Designing a minibinder for a heavy metal-binding domain protein

The starting design is a 71-residue minibinder that rests its β-strands against strands and a loop of its target, a heavy metal-binding domain-containing protein from an Alphaproteobacteria bacterium.

Target: MGAELIVPEDADVAGAVGAAAGSIRQRSTITVTQPSDGIFRVHLLNGPIDFNSMDAALKHAEDTACDDAKAKAEAAGARGIVLSSMRDVNIVQLPGDKELFIEAAIHGMATGTLR

Starting design: QSYLDLADYEVLDRYRQKGYTVYEIRLENGGIAYVVFREEDPDYDVPATVYYDDPDDDSLRFEPNVRVRIN

Structure prediction before any mutation:
Amino acid sequence: MGAELIVPEDADVAGAVGAAAGSIRQRSTITVTQPSDGIFRVHLLNGPIDFNSMDAALKHAEDTACDDAKAKAEAAGARGIVLSSMRDVNIVQLPGDKELFIEAAIHGMATGTLR
Amino acid sequence: QSYLDLADYEVLDRYRQKGYTVYEIRLENGGIAYVVFREEDPDYDVPATVYYDDPDDDSLRFEPNVRVRIN
């Protein structure tokens, strides 16, 4: 009973592999701005939330973007979801060794498979 | 809604950084403002931010009610 089963590639295996290898990718993007010194604003669908530090705002945006992407992937029937994120933070250098935060776009990505 | 026409001010410097153009302008009260545009909208409109560097005031961040013209 140690025989290795060989299945033709072009018939049932190709169709079954295609269906099992189907993928779902979902993305959500959250914008962060700075309306005044000491205030960083995360723009959510249900309204903005303000933070007193850049790190806190960026983390909240990242967690929310990933949660949103995951929820979309789950609603689309994805399984085995893997999350990833990317921060696009834009800062301009000013004279006198000053930095000016302009804005950030925080991307959450969810990738899964159909069954 | 207010407007800022850059032709009305002394432009001290203009430079580009990673998809942004920065105008450094001198205001009538001697303060300096940094008006930052996204390169994809070079004609004018709503800047990405405006930072006012006046030692007698808090910094001003851009609000939606400021539009900028470059004549």

Binder Y20, Y34, V36 and Y51 cover a nonpolar stretch of the target that includes V92, L94, L100 and I102, while binder Q17 hydrogen-bonds to the backbone of target Q93. Binder R38, D53 and R61 form salt bridges with target E103, K98 and D37, respectively.

Every structure and every effect on binding here is a computational prediction, not a measurement. All mutations are in the binder, and each mutant is compared with the working design, the best one so far.

1. Problem: Y20 hydrogen-bonds to target N90 and E103 and lies against V92 and I102, while Y34 covers target L94 and P95. Would Y20Q with Y34L be a step backward?

Solution: Yes, predicted binding worsens greatly. The mutant has no reliable pose. Losing both rings probably strips away too much nonpolar surface, though their shares cannot be separated.

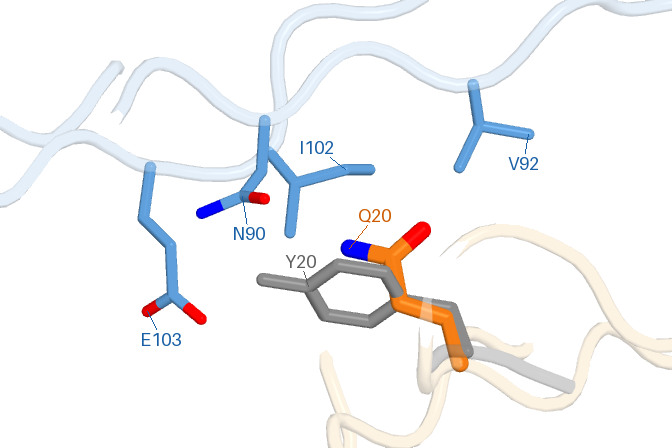
Y20Q laid onto the earlier pose near target N90, V92, I102 and E103, with the old side chain gray, the new one orange and target residues blue. Throughout, dashed lines are the polar contacts of just the one model drawn; the text counts only contacts that most of the models share.

2. Problem: K18 grazes target V89 and N90, A48 grazes target I102, and R61 bonds to target Q34 and D37. Are K18P, A48Y and R61K bad news for binding?

Solution: Yes, predicted binding suffers. No trustworthy pose emerges, so contacts cannot say why. Proline's rigidity, tyrosine's bulk or lysine's smaller hydrogen-bonding head could each contribute.

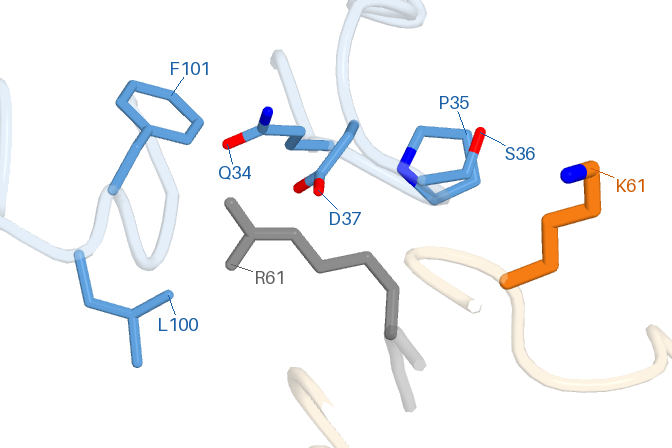
R61K laid onto the earlier pose near target Q34, P35 and D37.

3. Problem: T49 brushes target L100 and I102, and F62 has no lasting target contact. What do T49I and F62I do to affinity?

Solution: They raise predicted affinity, and both enter the working design. I62 settles against target Q34 and S36, while I49 only grazes target I102. Binder Y51 gains a hydrogen bond to the backbone of target F101, and binder Y34 reaches target L100. These β-branched residues may seat the strands better.

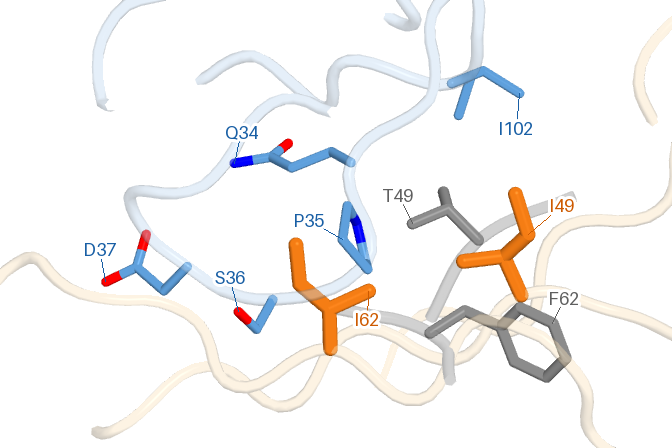
F62I and T49I, with the old binder laid onto the new pose, near target Q34, S36 and I102.

4. Problem: S59 skims target D37, and I62 meets target Q34 and S36. Would you expect S59G with I62F to help the binder engage?

Solution: No, the pair is predicted to hinder engagement. F62 spreads across target Q34 through D37, but G59 makes no stable contact and binder R38 loses its packing against target E103. Glycine may loosen the strand, outweighing the ring's wider reach.

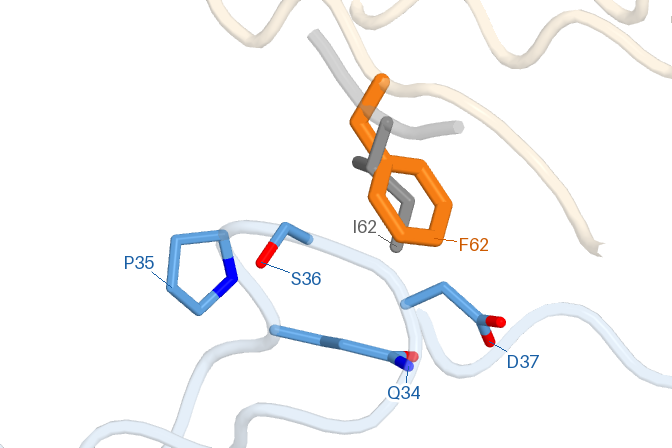
I62F beside target Q34, P35, S36 and D37.

5. Problem: D53 forms a salt bridge with target K98. Would D53F set the binder back?

Solution: No, it is a predicted step forward and joins the working design. F53 lies against target L100, binder D58 takes over the bridge to target K98, and binder L60 meets target D37. The gain likely comes from covering nonpolar surface while the lysine still finds a partner.

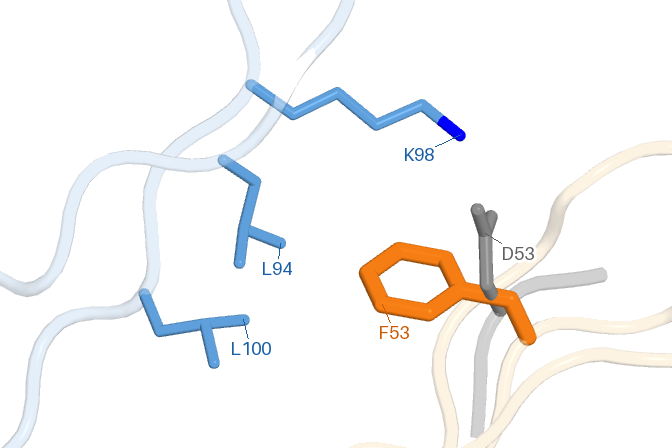
D53F near target L94, K98 and L100.

6. Problem: Y51 covers target L100 and I102 and bonds to the F101 backbone, while L60 rests on target D37. Are Y51M and L60K bad news?

Solution: Yes, predicted binding suffers badly. K60 gains a salt bridge to target D37, but M51 keeps only target L100, which binder Y34 and F53 both leave. Methionine lacks tyrosine's ring and hydroxyl, which may organize this patch.

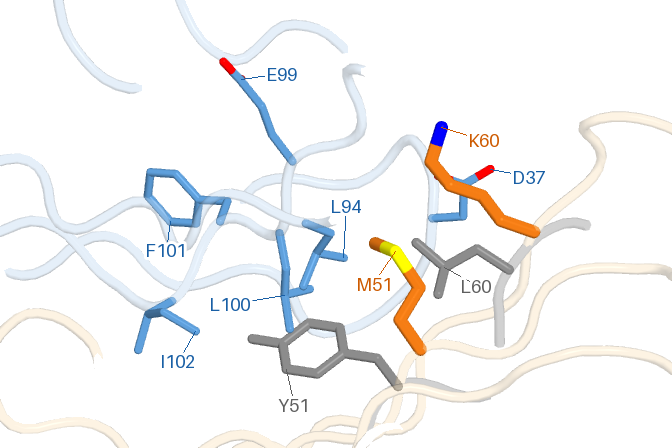
Y51M and L60K near target D37, L100, F101 and I102.

7. Problem: K18 now hydrogen-bonds to target V89 and N90, R38 pairs with target E103, and F53 covers target L100. What do K18P, R38E and F53M do to affinity?

Solution: They reduce predicted affinity. P18 loses contact, E38 puts a negative charge beside target E103, and M53 shifts to target K98, whose bridge to binder D58 breaks. Charge repulsion is one plausible cause among several.

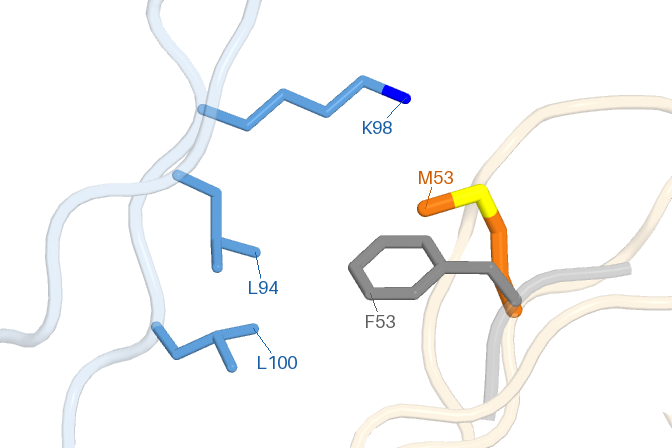
F53M near target L94, K98 and L100.

8. Problem: Y51 spans target L100 through I102, and L60 touches target D37. Would you expect Y51M with L60Y to help?

Solution: No, the pair should greatly hinder engagement, by prediction. Y60 adds hydrogen bonds to target Q34 and D37, yet M51 again loses target F101 and I102. Two different substitutions at 60 give a similar outcome, casting suspicion on the shared Y51M.

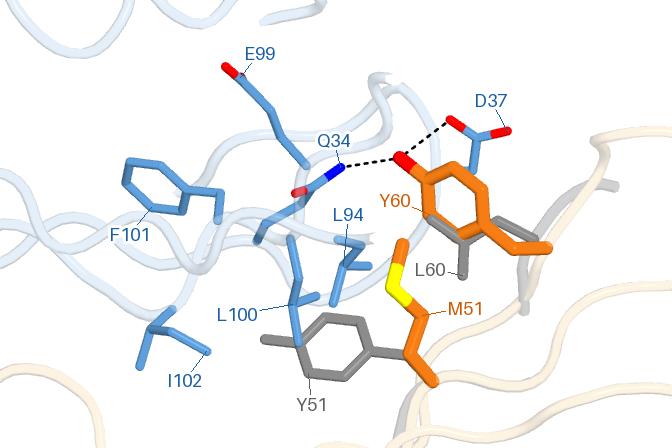
Y51M and L60Y near target Q34, D37, L100, F101 and I102.

9. Problem: D58 pairs with target K98, while S59 now has no regular target contact. Would D58P with S59G be a step backward?

Solution: Yes, computed binding worsens. P58 gives up the salt bridge, and G59 only brushes target D37. Besides the lost charge, proline and glycine both tend to disfavor strands, which may matter here.

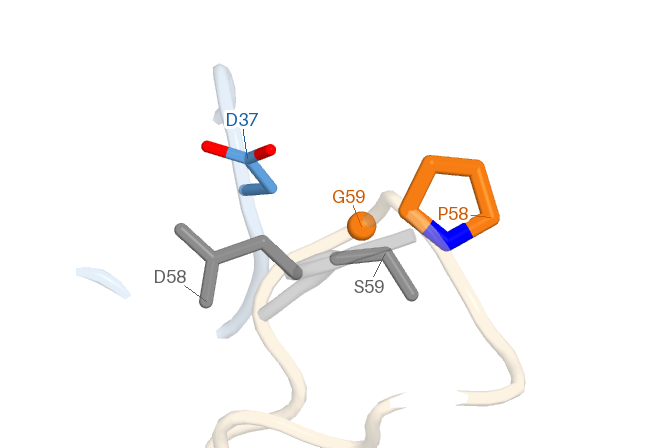
D58P and S59G, with the old binder laid onto the new pose, near target D37.

10. Problem: Y34 covers target L94 and L100, F53 also meets target L100, and L60 rests on target D37. Are Y34D, F53L and L60M bad news?

Solution: Yes, modelled binding suffers. D34 pairs with target K98 in place of binder D58 and keeps target L100 but loses L94. L53 moves to target K98, and M60 reaches target L100 and hydrogen-bonds through its backbone to D37. These contacts apparently cannot replace two aromatic rings.

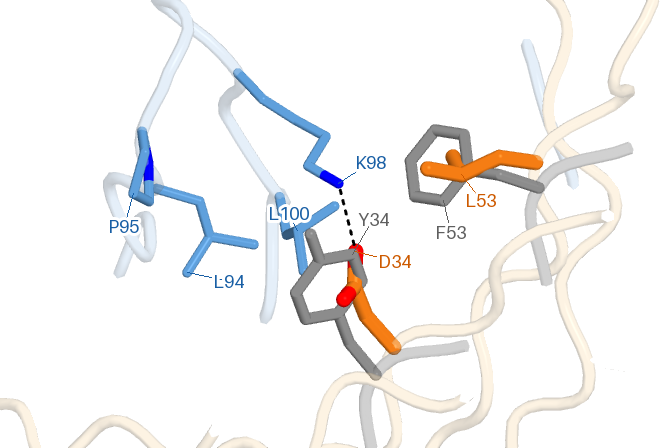
Y34D and F53L near target L94, P95, K98 and L100.

11. Problem: K18 hydrogen-bonds to target N90 and the V89 backbone, and I49 grazes target I102. What do K18D and I49A do to affinity?

Solution: They reduce predicted affinity. D18 only skims target N90 and I91, A49 loses contact, and binder Y51 drops its bond to target F101. Aspartate may be too short and polar for this spot, and alanine may support the strand less well.

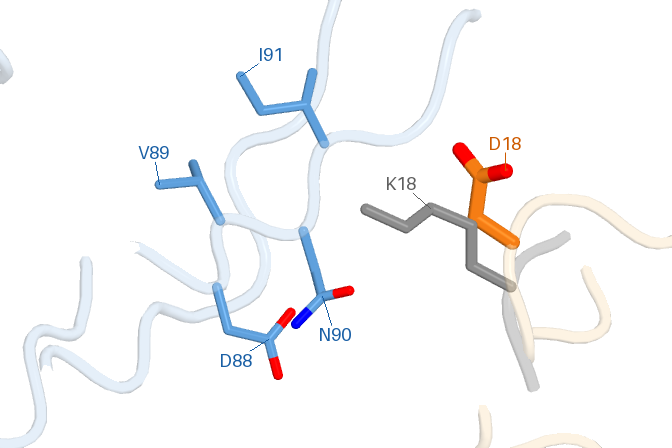
K18D near target D88, V89, N90 and I91.

12. Problem: Q17 meets target V92 and bonds to the Q93 backbone, K18 bonds to target V89 and N90, and L60 touches target D37. Would you expect Q17N, K18Y and L60Q to help?

Solution: No, they are predicted to hinder engagement severely. Q60 keeps target D37, but Y18 finds no stable contact and N17 loses the backbone bond. Asparagine, a carbon shorter than glutamine, probably cannot reach as well.

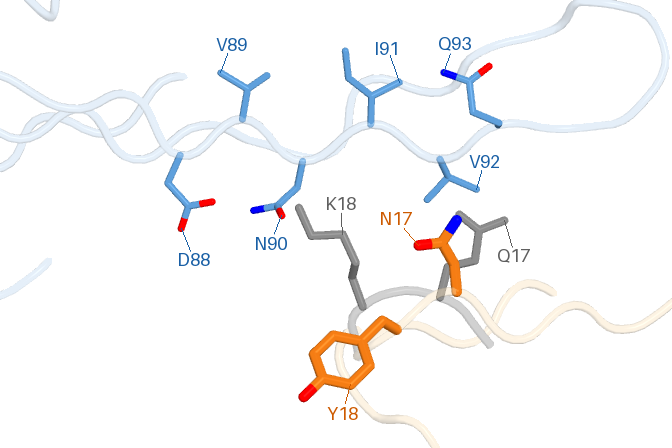
Q17N and K18Y along target D88 through Q93.

13. Problem: Q17 and Y51 hydrogen-bond to the target backbone at Q93 and F101, respectively. Would Q17M with Y51L set the binder back?

Solution: Yes, predicted binding worsens sharply. M17 still meets target V92 and L51 still meets target L100, but both hydrogen bonds vanish, as does the contact with target I102. Nonpolar packing alone seems insufficient at these positions.

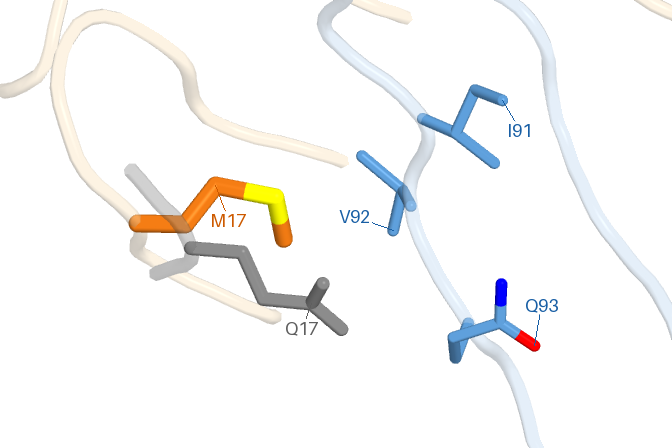
Q17M near target I91, V92 and Q93.

14. Problem: N29 sits in a loop and P47 in a strand, neither in lasting contact with the target. Are N29D and P47N bad news?

Solution: No, good news: predicted binding rises, and the working design takes both. Neither new residue engages the target, so contacts do not explain the gain. Removing a proline might steady the strand leading to binder Y51.

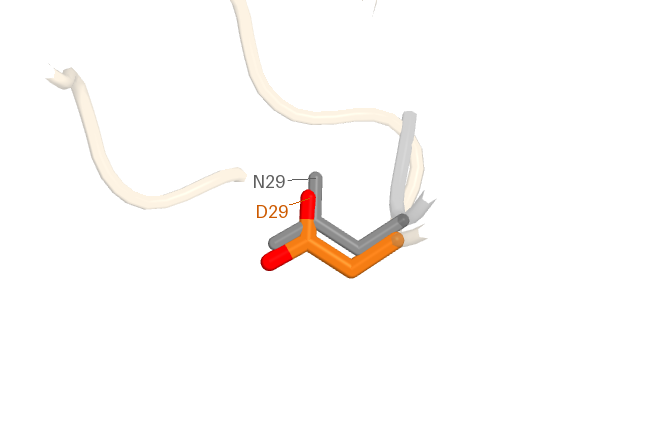
N29D, with no target residue close enough to draw.

15. Problem: R14 and R26 make no stable target contact, while I62 meets target Q34 and S36. What do R14E, R26K and I62Y do to affinity?

Solution: They greatly reduce predicted affinity. E14 and K26 stay off the target, and Y62 trades target S36 for P35. That small shift hardly explains the drop, so the charge reversal at 14 may also contribute.

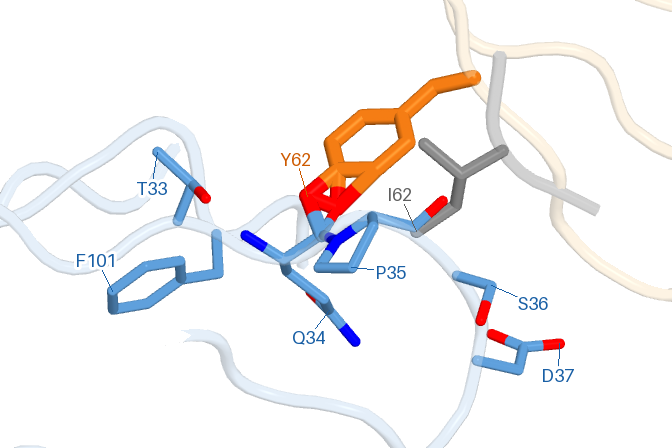
I62Y near target Q34, P35 and S36.

16. Problem: L4 is off the interface, Y15 grazes target V92 through L94, and K18 now only brushes target V89 and I91. Would you expect L4I, Y15F and K18I to help?

Solution: Yes, they are predicted to help, and all enter the working design. I4 stays off the target, F15 settles on target V92, and I18 lies along target N90, I91 and V92, though binder F53 loses a contact with target L94. Firmer nonpolar cover around that valine is a likely reason, but no single mutation can take the credit.

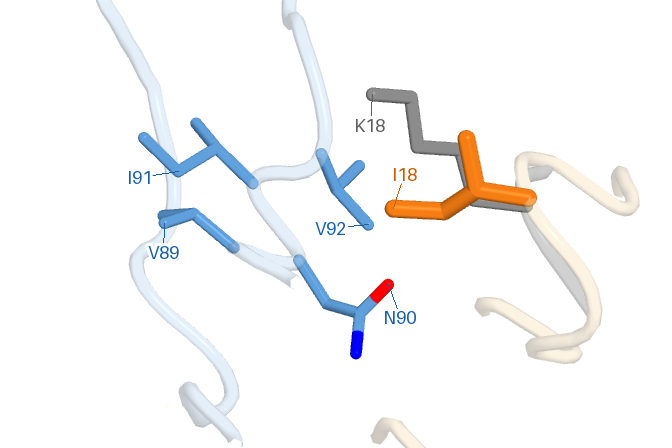
K18I beside target V89, N90, I91 and V92.

17. Problem: Y34 covers target L94 and L100, Y51 spans target L100 through I102, and L60 touches target D37. Would Y34K, Y51L and L60Q be a step backward?

Solution: Yes, computed binding worsens greatly. No dependable pose is found. Removing both tyrosines probably dismantles the cluster around target L100, and K34 could also repel target K98.

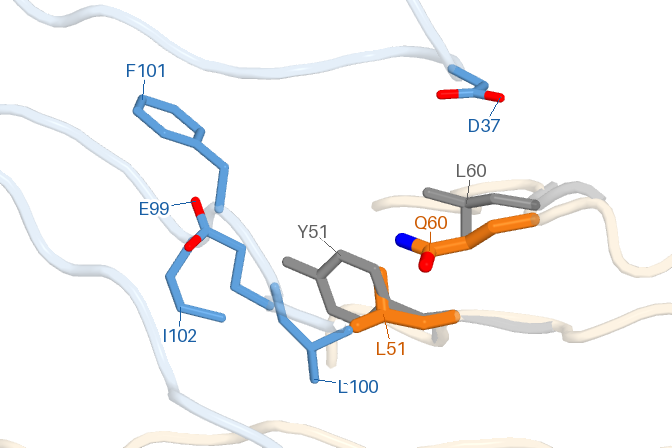
Y51L and L60Q laid onto the earlier pose near target D37, L100, F101 and I102.

18. Problem: V22 rests on target V92, and R38 pairs with target E103. Are V22A and R38K bad news?

Solution: Yes, predicted binding suffers heavily. K38 keeps the salt bridge, but A22 loses contact and the pose shifts. Binder Q17 lets go of target V92 and Q93, and binder R14 takes up the Q93 backbone bond. A gap left by the smaller alanine may be responsible, though R38K is not cleared.

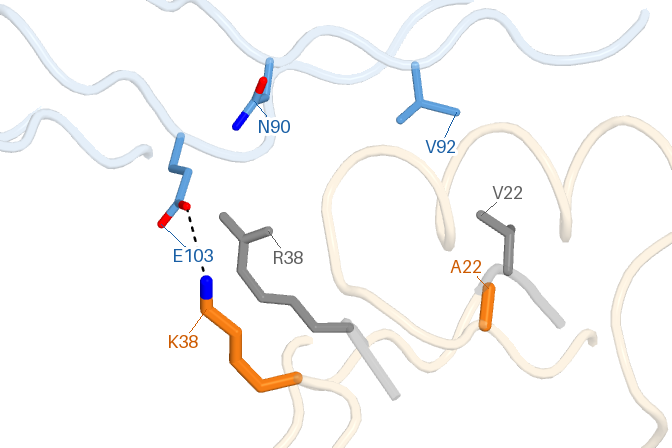
R38K and V22A near target N90, V92 and E103.

The best design overall is mutant 16, which carries L4I, Y15F, K18I, N29D, P47N, T49I, D53F and F62I. Its interface is modelled with confidence, and its predicted binding is far better than the starting design's.

Final design: QSYIDLADYEVLDRFRQIGYTVYEIRLEDGGIAYVVFREEDPDYDVNAIVYYFDPDDDSLRIEPNVRVRIN

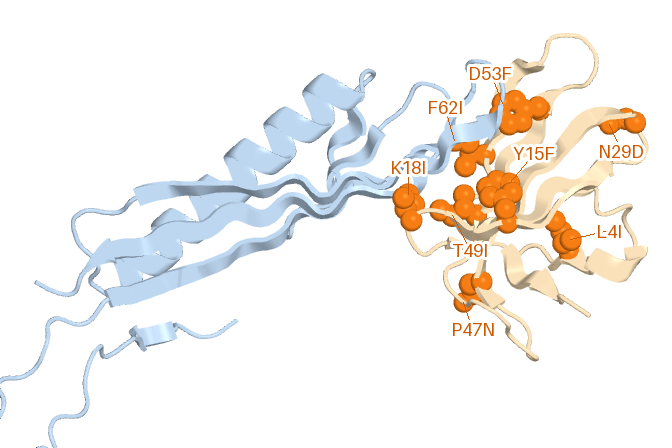
The final complex, with the target pale blue, the binder pale orange and side chains that differ from the start as orange spheres.

The predictions favor a binder that covers the target's nonpolar strands and hydrogen-bonds to their backbone. Around target L94, L100 and I102, that means aromatic rings at binder 20, 34, 51 and 53, with V36 alongside. Around target V92, it means F15, I18 and V22. Binder Q17 and Y51 supply the bonds to the backbone at target Q93 and F101, and binder Y20 bonds to target N90 and E103. At the margins, the predictions favor binder R38 opposite target E103, binder D58 opposite target K98, and aliphatic binder L60 and I62 against the target's Q34 to D37 loop.

They disfavor trading those rings for nonaromatic side chains, shortening Q17 or removing its amide, shrinking V22, facing target E103 with an acid, and putting proline at binder 18 or 58 or glycine at 59. Added polar contacts at binder 60 do not rescue mutants lacking Y51. Only D53F is tested alone, so the other preferences are inferences from mutations made together.